User: The target is the bacterial ribonuclease P protein component.

Target sequence: MKSAPRPDRILPSRESYAFPKSLRLLKRAEFVNLKSSRRRFHTDHFILVFKSNELGTQRLGLSVSKRTGSAVRRNRMKRLLRECFRLHRPEFPAGCDTLIIGKRFEPCINLRLVEQEIESIIVSAQ

Starting minibinder: DEMPEINAALAGLIAEIAEKPGLSAEDKLDVIIGLYMIDFDSADEVRRLRNAFKESGSLDVIRDFIKRKANQ

Predicted structure:
């Protein structure tokens, strides 16, 4: 076994990449307060809204209404958005809540599409 | 309840809001974001909201609707 840990590389284990419940916006009032923020950005399929919080951590809220697809499709979109947030967390604004809103249907959504649309936004929102 | 009809009606409502003269751009964006976040029961519901907005000329009609849907 190697004698020196290297914590900032791609890890072989997925446990450290889990999306803990504490990183989720859970309350309706928190969603309402967050959507009033003026730090908001539109992409083709999403709206991203950022608001500083008092927690010193990053939280993610998702709003994917029924009009965007079946329950299976909406759950897939949510999973891909959470994966994007987890994988790119250092690029999201520090100390902020992030709300991602689905604007419209995407029948062929995958992680690459999500990353391409969101990456320039999260870099520029620093 | 048909998602394509709801999406088309919603696009029409959003365009009506965006193009309405005499309203704050920030206020328009706030209500549009709220509209993306709620679940409509039907395209008819969206069209009724659009008509109420056209008649009143006020974003308060839309704000009240969003608040009611949020409390369900």
């Amino acid at each position: 076994m190697k004698s020196a840990p290297r914590p900032d590389r791609i890890l072989p284990s997925r446990e450290s990449y889990a999306f803990p419940k504490s990183l989720r916006l859970l309350k309706r009032a928190e969603f309402v307060n967050l959507k009033s923020s003026r730090r908001r950005f539109h992409t083709d399929h999403f709206i991203l809204v950022f608001k500083s919080n008092e927690l010193g951590t990053q939280r993610l809220g998702l709003s994917v209404s029924k009009r965007t697809g079946s329950a299976v499709r909406r759950n897939r979109m949510k999973r891909l958005l959470r994966e994007c947030f987890r994988l790119h967390r250092p690029e999201f604004p520090a100390g902020c809540d992030t709300l991602i809103i689905g604007k419209r249907f995407e029948p062929c959504i995958n992680l690459r599409l999500v990353e391409q649309e969101i990456e320039s936004i999260i870099v520029s929102a620093q | 309840d048909e998602m394509p009809e709801i999406n088309a009606a919603l696009a029409g409502l959003i365009a009506e809001i965006a193009e309405k003269p005499g309203l704050s751009a920030e206020d328009k964006l706030d209500v549009i974001i709220g509209l993306y976040m709620i679940d409509f029961d039907s395209a008819d519901e969206v069209r009724r909201l659009r008509n109420a907005f056209k008649e009143s000329g006020s974003l308060d009609v839309i704000r009240d609707f969003i608040k009611r849907k949020a409390n369900q």

Advisor: The structures and binding effects discussed here all come from prediction, not measurement.

User: Is the binder substitution M3P predicted to enhance affinity, reduce it or be neutral?

Advisor: It is predicted to reduce it. Met3, in the binder's first helix, rests against target Arg67 and Gly69, and the proline design has no reliable bound arrangement. Proline is shorter and constrains the backbone, which may matter in this setting.

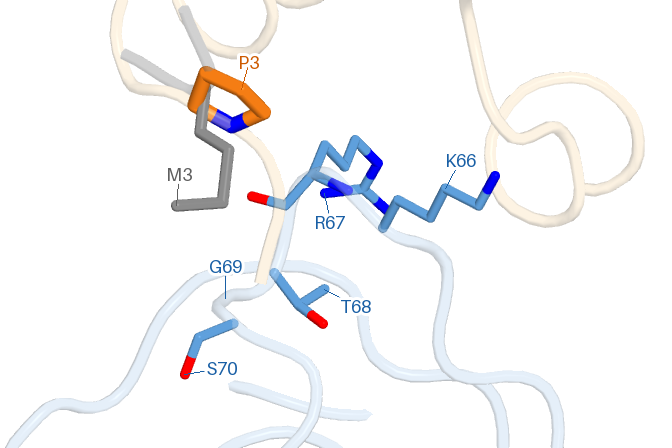
M3P overlaid on the earlier pose near target Arg67 and Gly69, with the old side chain gray, the new one orange and target residues blue. The close-ups each come from a single predicted structure, whose polar contacts are dashed; only those that persist from model to model count as bonds in the text.

User: Assume D1S is introduced. Is binding predicted to drop?

Advisor: Yes, it is predicted to drop, and the binder's placement becomes uncertain. Asp1, at the binder's tip, has no lasting target contact, so contacts don't explain this.

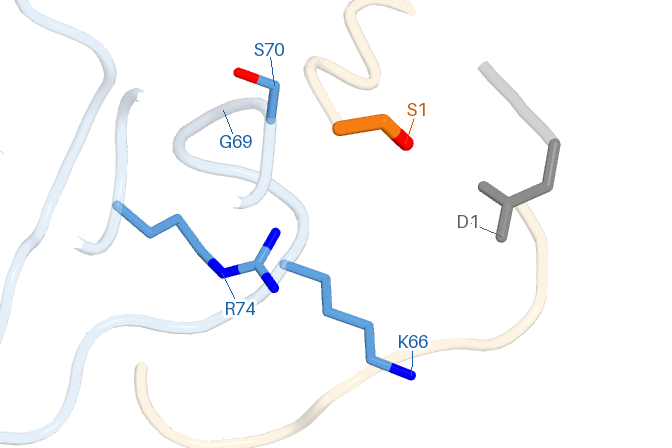
D1S overlaid near target Lys66, Gly69, Ser70 and Arg74.

User: Does M37E leave predicted affinity intact?

Advisor: No, predicted affinity falls. Met37, in the binder's second helix, nestles among target Phe31, Lys35, Ser63, Leu99 and Ile101. Glutamate yields no convincing complex, probably because burying a charge in this largely nonpolar patch is costly.

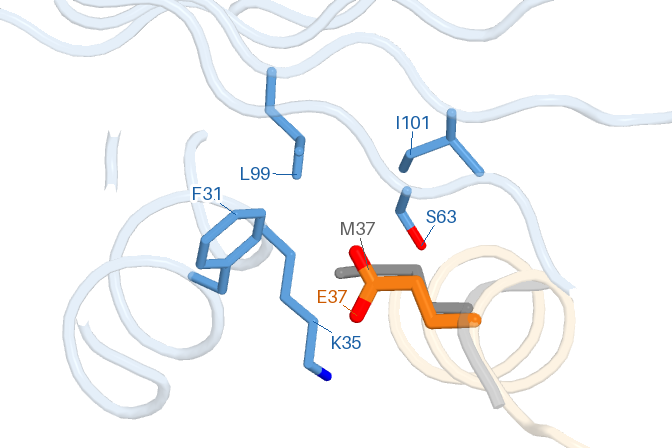
M37E overlaid among target Phe31, Lys35, Ser63, Leu99 and Ile101.

User: Which is expected to bind more tightly, the design with N7Y, L10A and D39V or the running best?

Advisor: The running best, still the starting design. Binder Asn7 and Leu10 lie against target Arg67, with Asn7 hydrogen-bonding to its backbone, while Asp39, in a binder loop, bonds to the backbone of target Lys66. The variant cannot be placed reliably, and any of the three changes could be responsible.

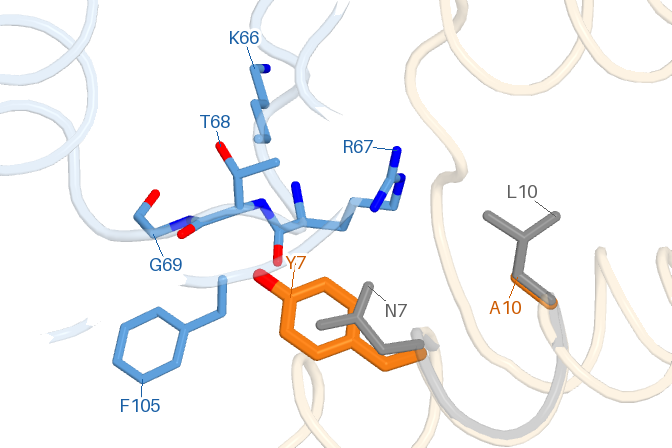
N7Y and L10A overlaid near target Lys66, Arg67 and Thr68.

User: Tell me whether M3K, E26G and D39E together gain or lose predicted affinity.

Advisor: They lose predicted affinity, leaving no clear binding mode. Glycine cannot form binder Glu26's salt bridges to target Arg38 and Arg40, Lys3 brings positive charge near target Arg67, and Glu39 may be too long for Asp39's hydrogen bond. Their effects can't be separated.

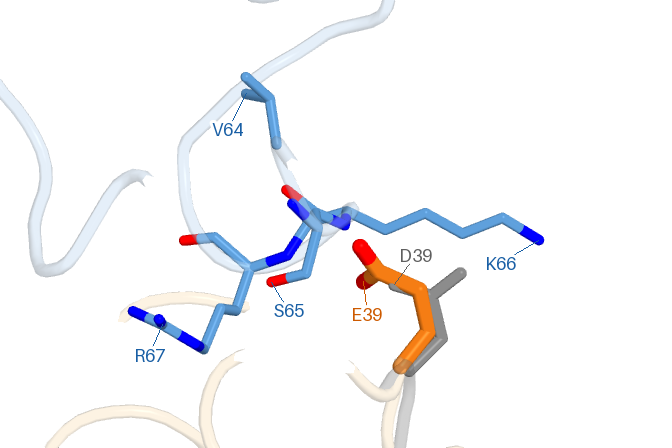
D39E overlaid near target Ser65, Lys66 and Arg67.

User: How would you categorise L10F, E26D and M37E together?

Advisor: As affinity-reducing in the prediction, with no settled complex. Glu37 already does that alone, so this says little about a bulkier residue against target Arg67 or a shorter acid beside target Arg38 and Arg40.

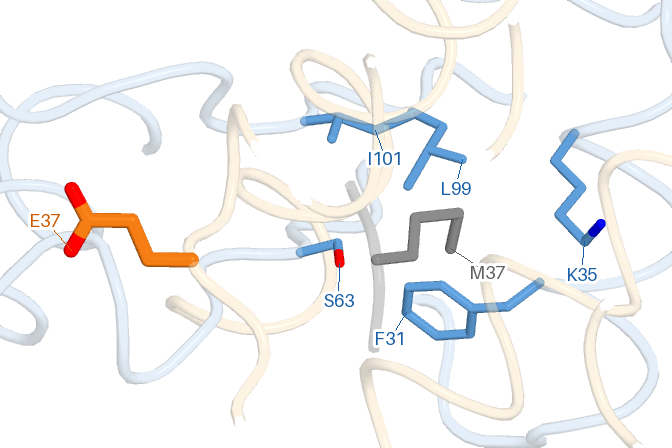
M37E overlaid near target Phe31, Leu99 and Ile101.

User: Suppose I6Q is made. Is binding predicted to fall?

Advisor: Yes, it is predicted to fall. Binder Ile6 only grazes target Arg67, yet glutamine leaves the docking uncertain. So light a contact hardly explains that, though isoleucine may help support the first helix.

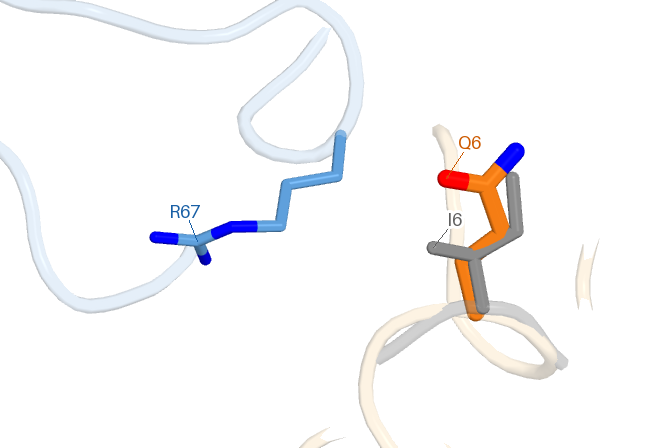
I6Q overlaid beside target Arg67.

User: Is predicted affinity preserved with E26P, M37R and A70P?

Advisor: No, it drops in the model, and no dependable complex emerges. Arg37 brings charge to methionine's nonpolar patch. The prolines could distort two binder helices, one at the Glu26 salt bridges and one where Ala70 brushes target Arg28. None is isolated as the cause.

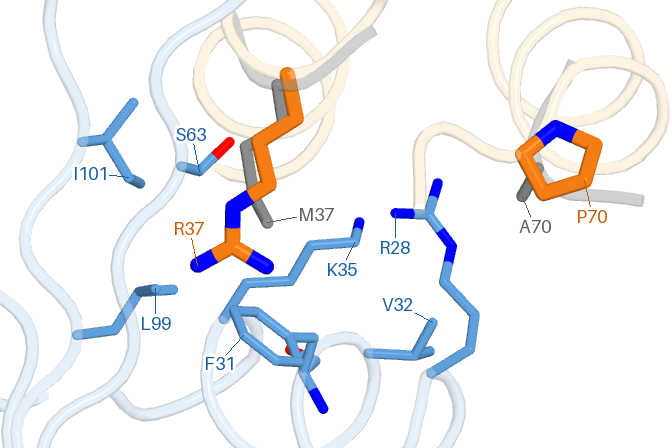
M37R and A70P overlaid near target Arg28, Phe31, Leu99 and Ile101.

User: Compare the E26T design with the running best: which is predicted to bind more tightly?

Advisor: The E26T design is predicted to, and it becomes the running best. Threonine gives up both salt bridges and only skims target Arg38 and Arg40. The contacts don't explain the gain, but those bridges appear dispensable here.

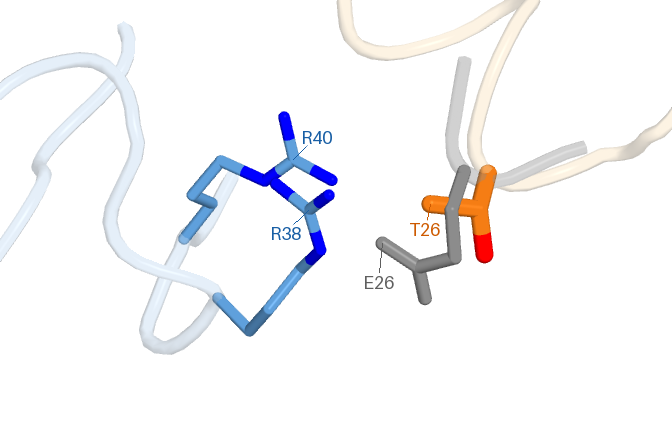
E26T beside target Arg38 and Arg40.

User: Does adding D30N, Y36F and D39I gain or lose predicted affinity?

Advisor: It loses a great deal of predicted affinity, and the binder has no trustworthy position. Asn30 lacks the charge for Asp30's salt bridge to target Arg40. Phe36 drops the hydroxyl of Tyr36, which lies against target Ile47, Arg67 and Lys103, and Ile39 cannot make Asp39's side-chain hydrogen bond. Removing so much polar chemistry together plausibly explains the loss.

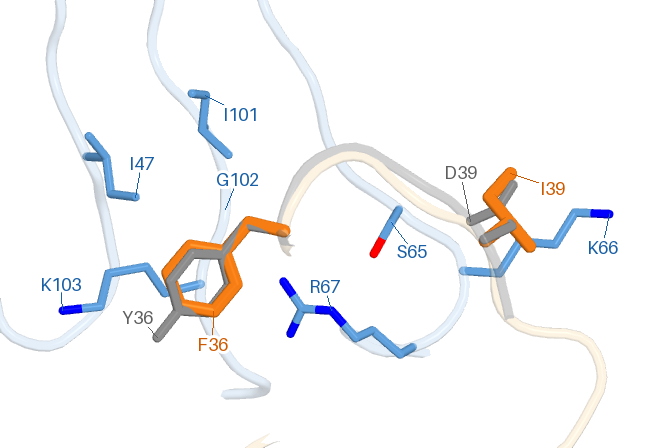
Y36F and D39I overlaid near target Ile47, Lys66, Arg67 and Lys103.

User: Are T26S, I33T and I38K together predicted to be enhancing, reducing or neutral?

Advisor: About neutral in predicted affinity, so they aren't carried forward. Binder Ser26 hydrogen-bonds to target Arg38 and, through backbone, Arg40. Binder Lys38 adds a backbone hydrogen bond with target Ser65, which binder Asp39 also engages. However, Thr33 loosens Ile33's packing against target Arg40 and Ile47, and binder Tyr36 stops leaning on target Arg67. The gains and losses may cancel.

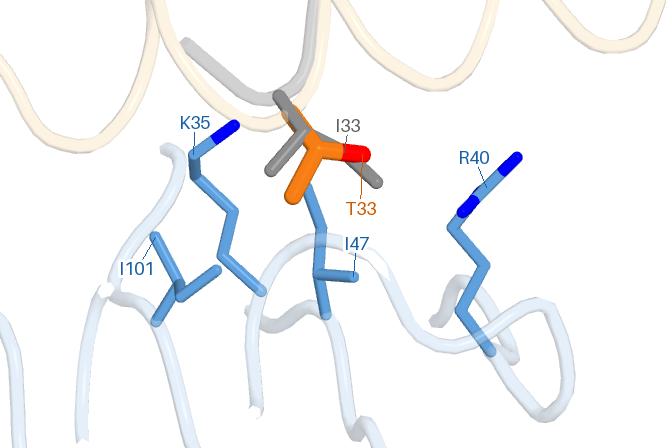
I33T near target Lys35, Arg40, Ile47 and Ile101.

User: Assume L29S, I33M and D39W go in. Is binding predicted to drop?

Advisor: Yes, it is predicted to drop sharply, with no credible docking. Binder Leu29 has only glancing contact with target Arg40 and His42, while Ile33 packs against target Arg40 and Ile47. Bulky tryptophan in place of Asp39 beside target Lys66 is one suspect, but it isn't tested alone.

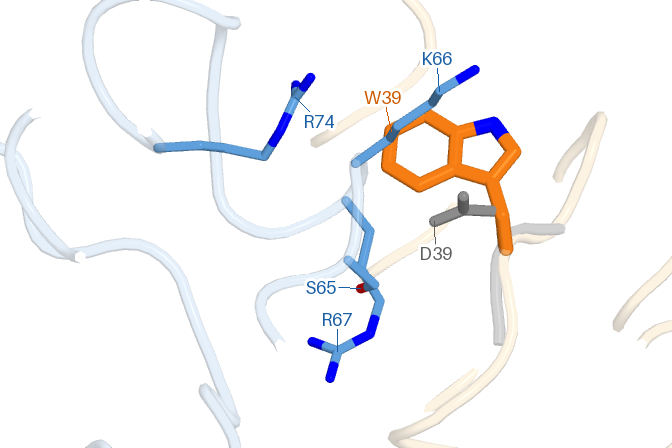
D39W overlaid near target Ser65, Lys66, Arg67 and Arg74.

User: Do M3P, T26E and L29D leave predicted affinity unchanged?

Advisor: No, predicted affinity rises greatly, making this the running best. Asp29 turns a marginal contact into a salt bridge with target Arg40 and a hydrogen bond with target His42. The restored Glu26 also pairs with Arg40, Pro3 keeps contact with target Arg67 but not Gly69, and binder Ile38 and Asp39 gain hydrogen bonds with target Ser65.

Asp29 is an appealing explanation, since an acid suits that basic patch, but it isn't isolated. Pro3 is unfavorable alone, and Glu26 earlier trails threonine, so context seems to matter.

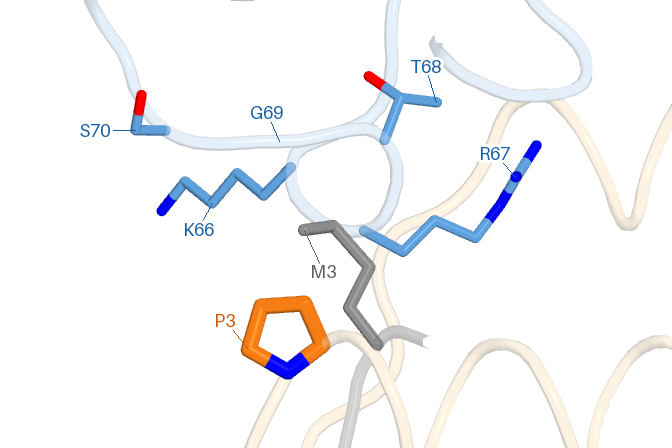
M3P near target Lys66, Arg67 and Gly69.

User: Which has the tighter predicted binding, the P4R design or the running best?

Advisor: Neither; their predicted binding looks equivalent, and the running best stays. Neither proline nor arginine at this first-helix position holds a target contact. Binder Ile6 gains packing and Asn7 a hydrogen bond with target Arg67, without evident benefit.

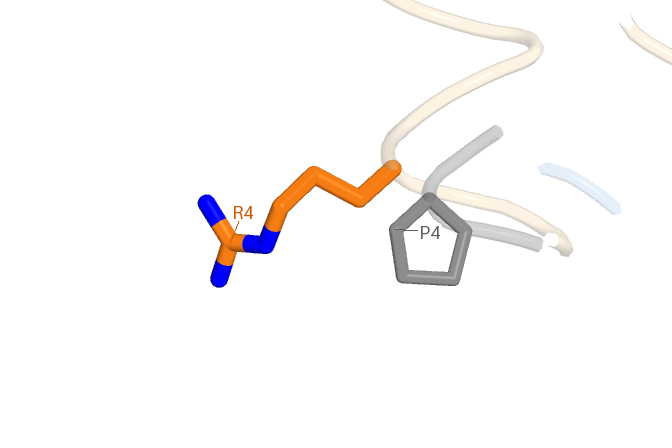
P4R, with no target residue close enough to be drawn.

User: Tell me whether P4R with I14L and I66L gains or loses predicted affinity.

Advisor: It gains predicted affinity and becomes the running best. None of these binder positions contacts the target consistently, before or after. Binder Ile6 settles against target Arg67, while the hydrogen bonds with target Ser65 disappear. Since P4R alone is neutral, the leucines in the first and fourth helices may help, alone or with Arg4, perhaps through internal packing.

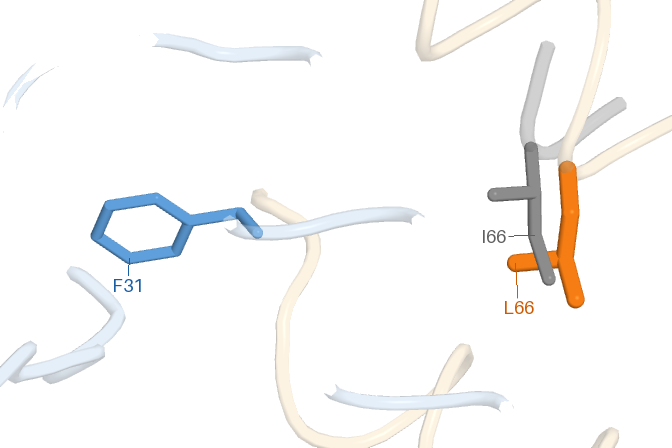
I66L near target Phe31.

User: How would you categorise E26R, D29E and D39S together?

Advisor: As strongly affinity-reducing in the prediction, so they are dropped. Binder Glu26, now paired with target Arg38, gives way to an arginine that puts like charges together. Glu29 keeps the hydrogen bond to target His42 but loses the salt bridge to Arg40, and Ser39 loses the bond to target Lys66. Binder Ile38 regains its backbone bond with target Ser65, but poorer charge matching and the lost Lys66 bond probably outweigh it.

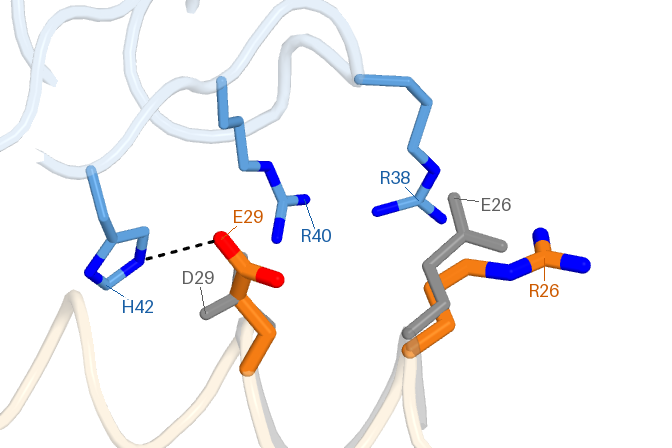
D29E and E26R near target Arg38, Arg40 and His42.

User: Which design is best overall, and what does this target want?

Advisor: The best carries M3P, P4R, I14L, L29D and I66L. It is predicted to bind far better than the start, with a confidently modelled interface.

Final sequence: DEPREINAALAGLLAEIAEKPGLSAEDKDDVIIGLYMIDFDSADEVRRLRNAFKESGSLDVIRDFLKRKANQ

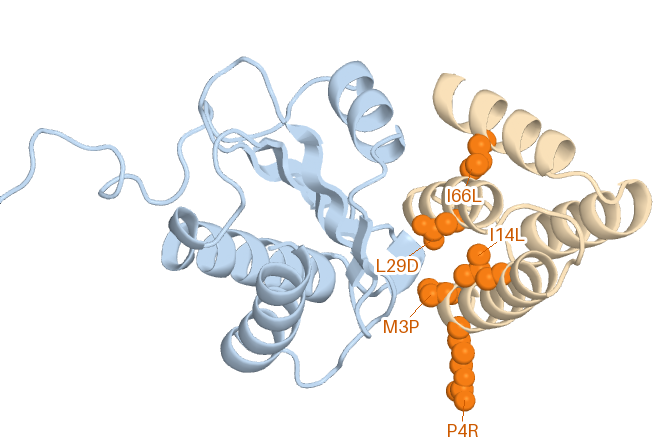
The whole final complex, with the target pale blue, the binder pale orange and side chains that differ from the start as orange spheres.

The predictions favor acids on the binder's second helix facing the target's basic patch: Asp29 and Asp30 at Arg40, with Asp29 also bonding to His42. Position 26, near target Arg38, accepts glutamate or a small polar residue.

They also favor nonpolar and aromatic packing alongside: binder Ile33 and Tyr36 against target Ile47, and Met37 against target Leu99 and Ile101. Binder Pro3, Ile6, Asn7 and Leu10 gather around target Arg67, with Asn7 bonding to its backbone. Binder Asp39 holds the backbone of target Lys66, and every design replacing it fares worse, though always with other changes present.

The predictions argue against glutamate at binder position 37, glutamine at 6 and serine at 1, and more tentatively against arginine at 26 or 37.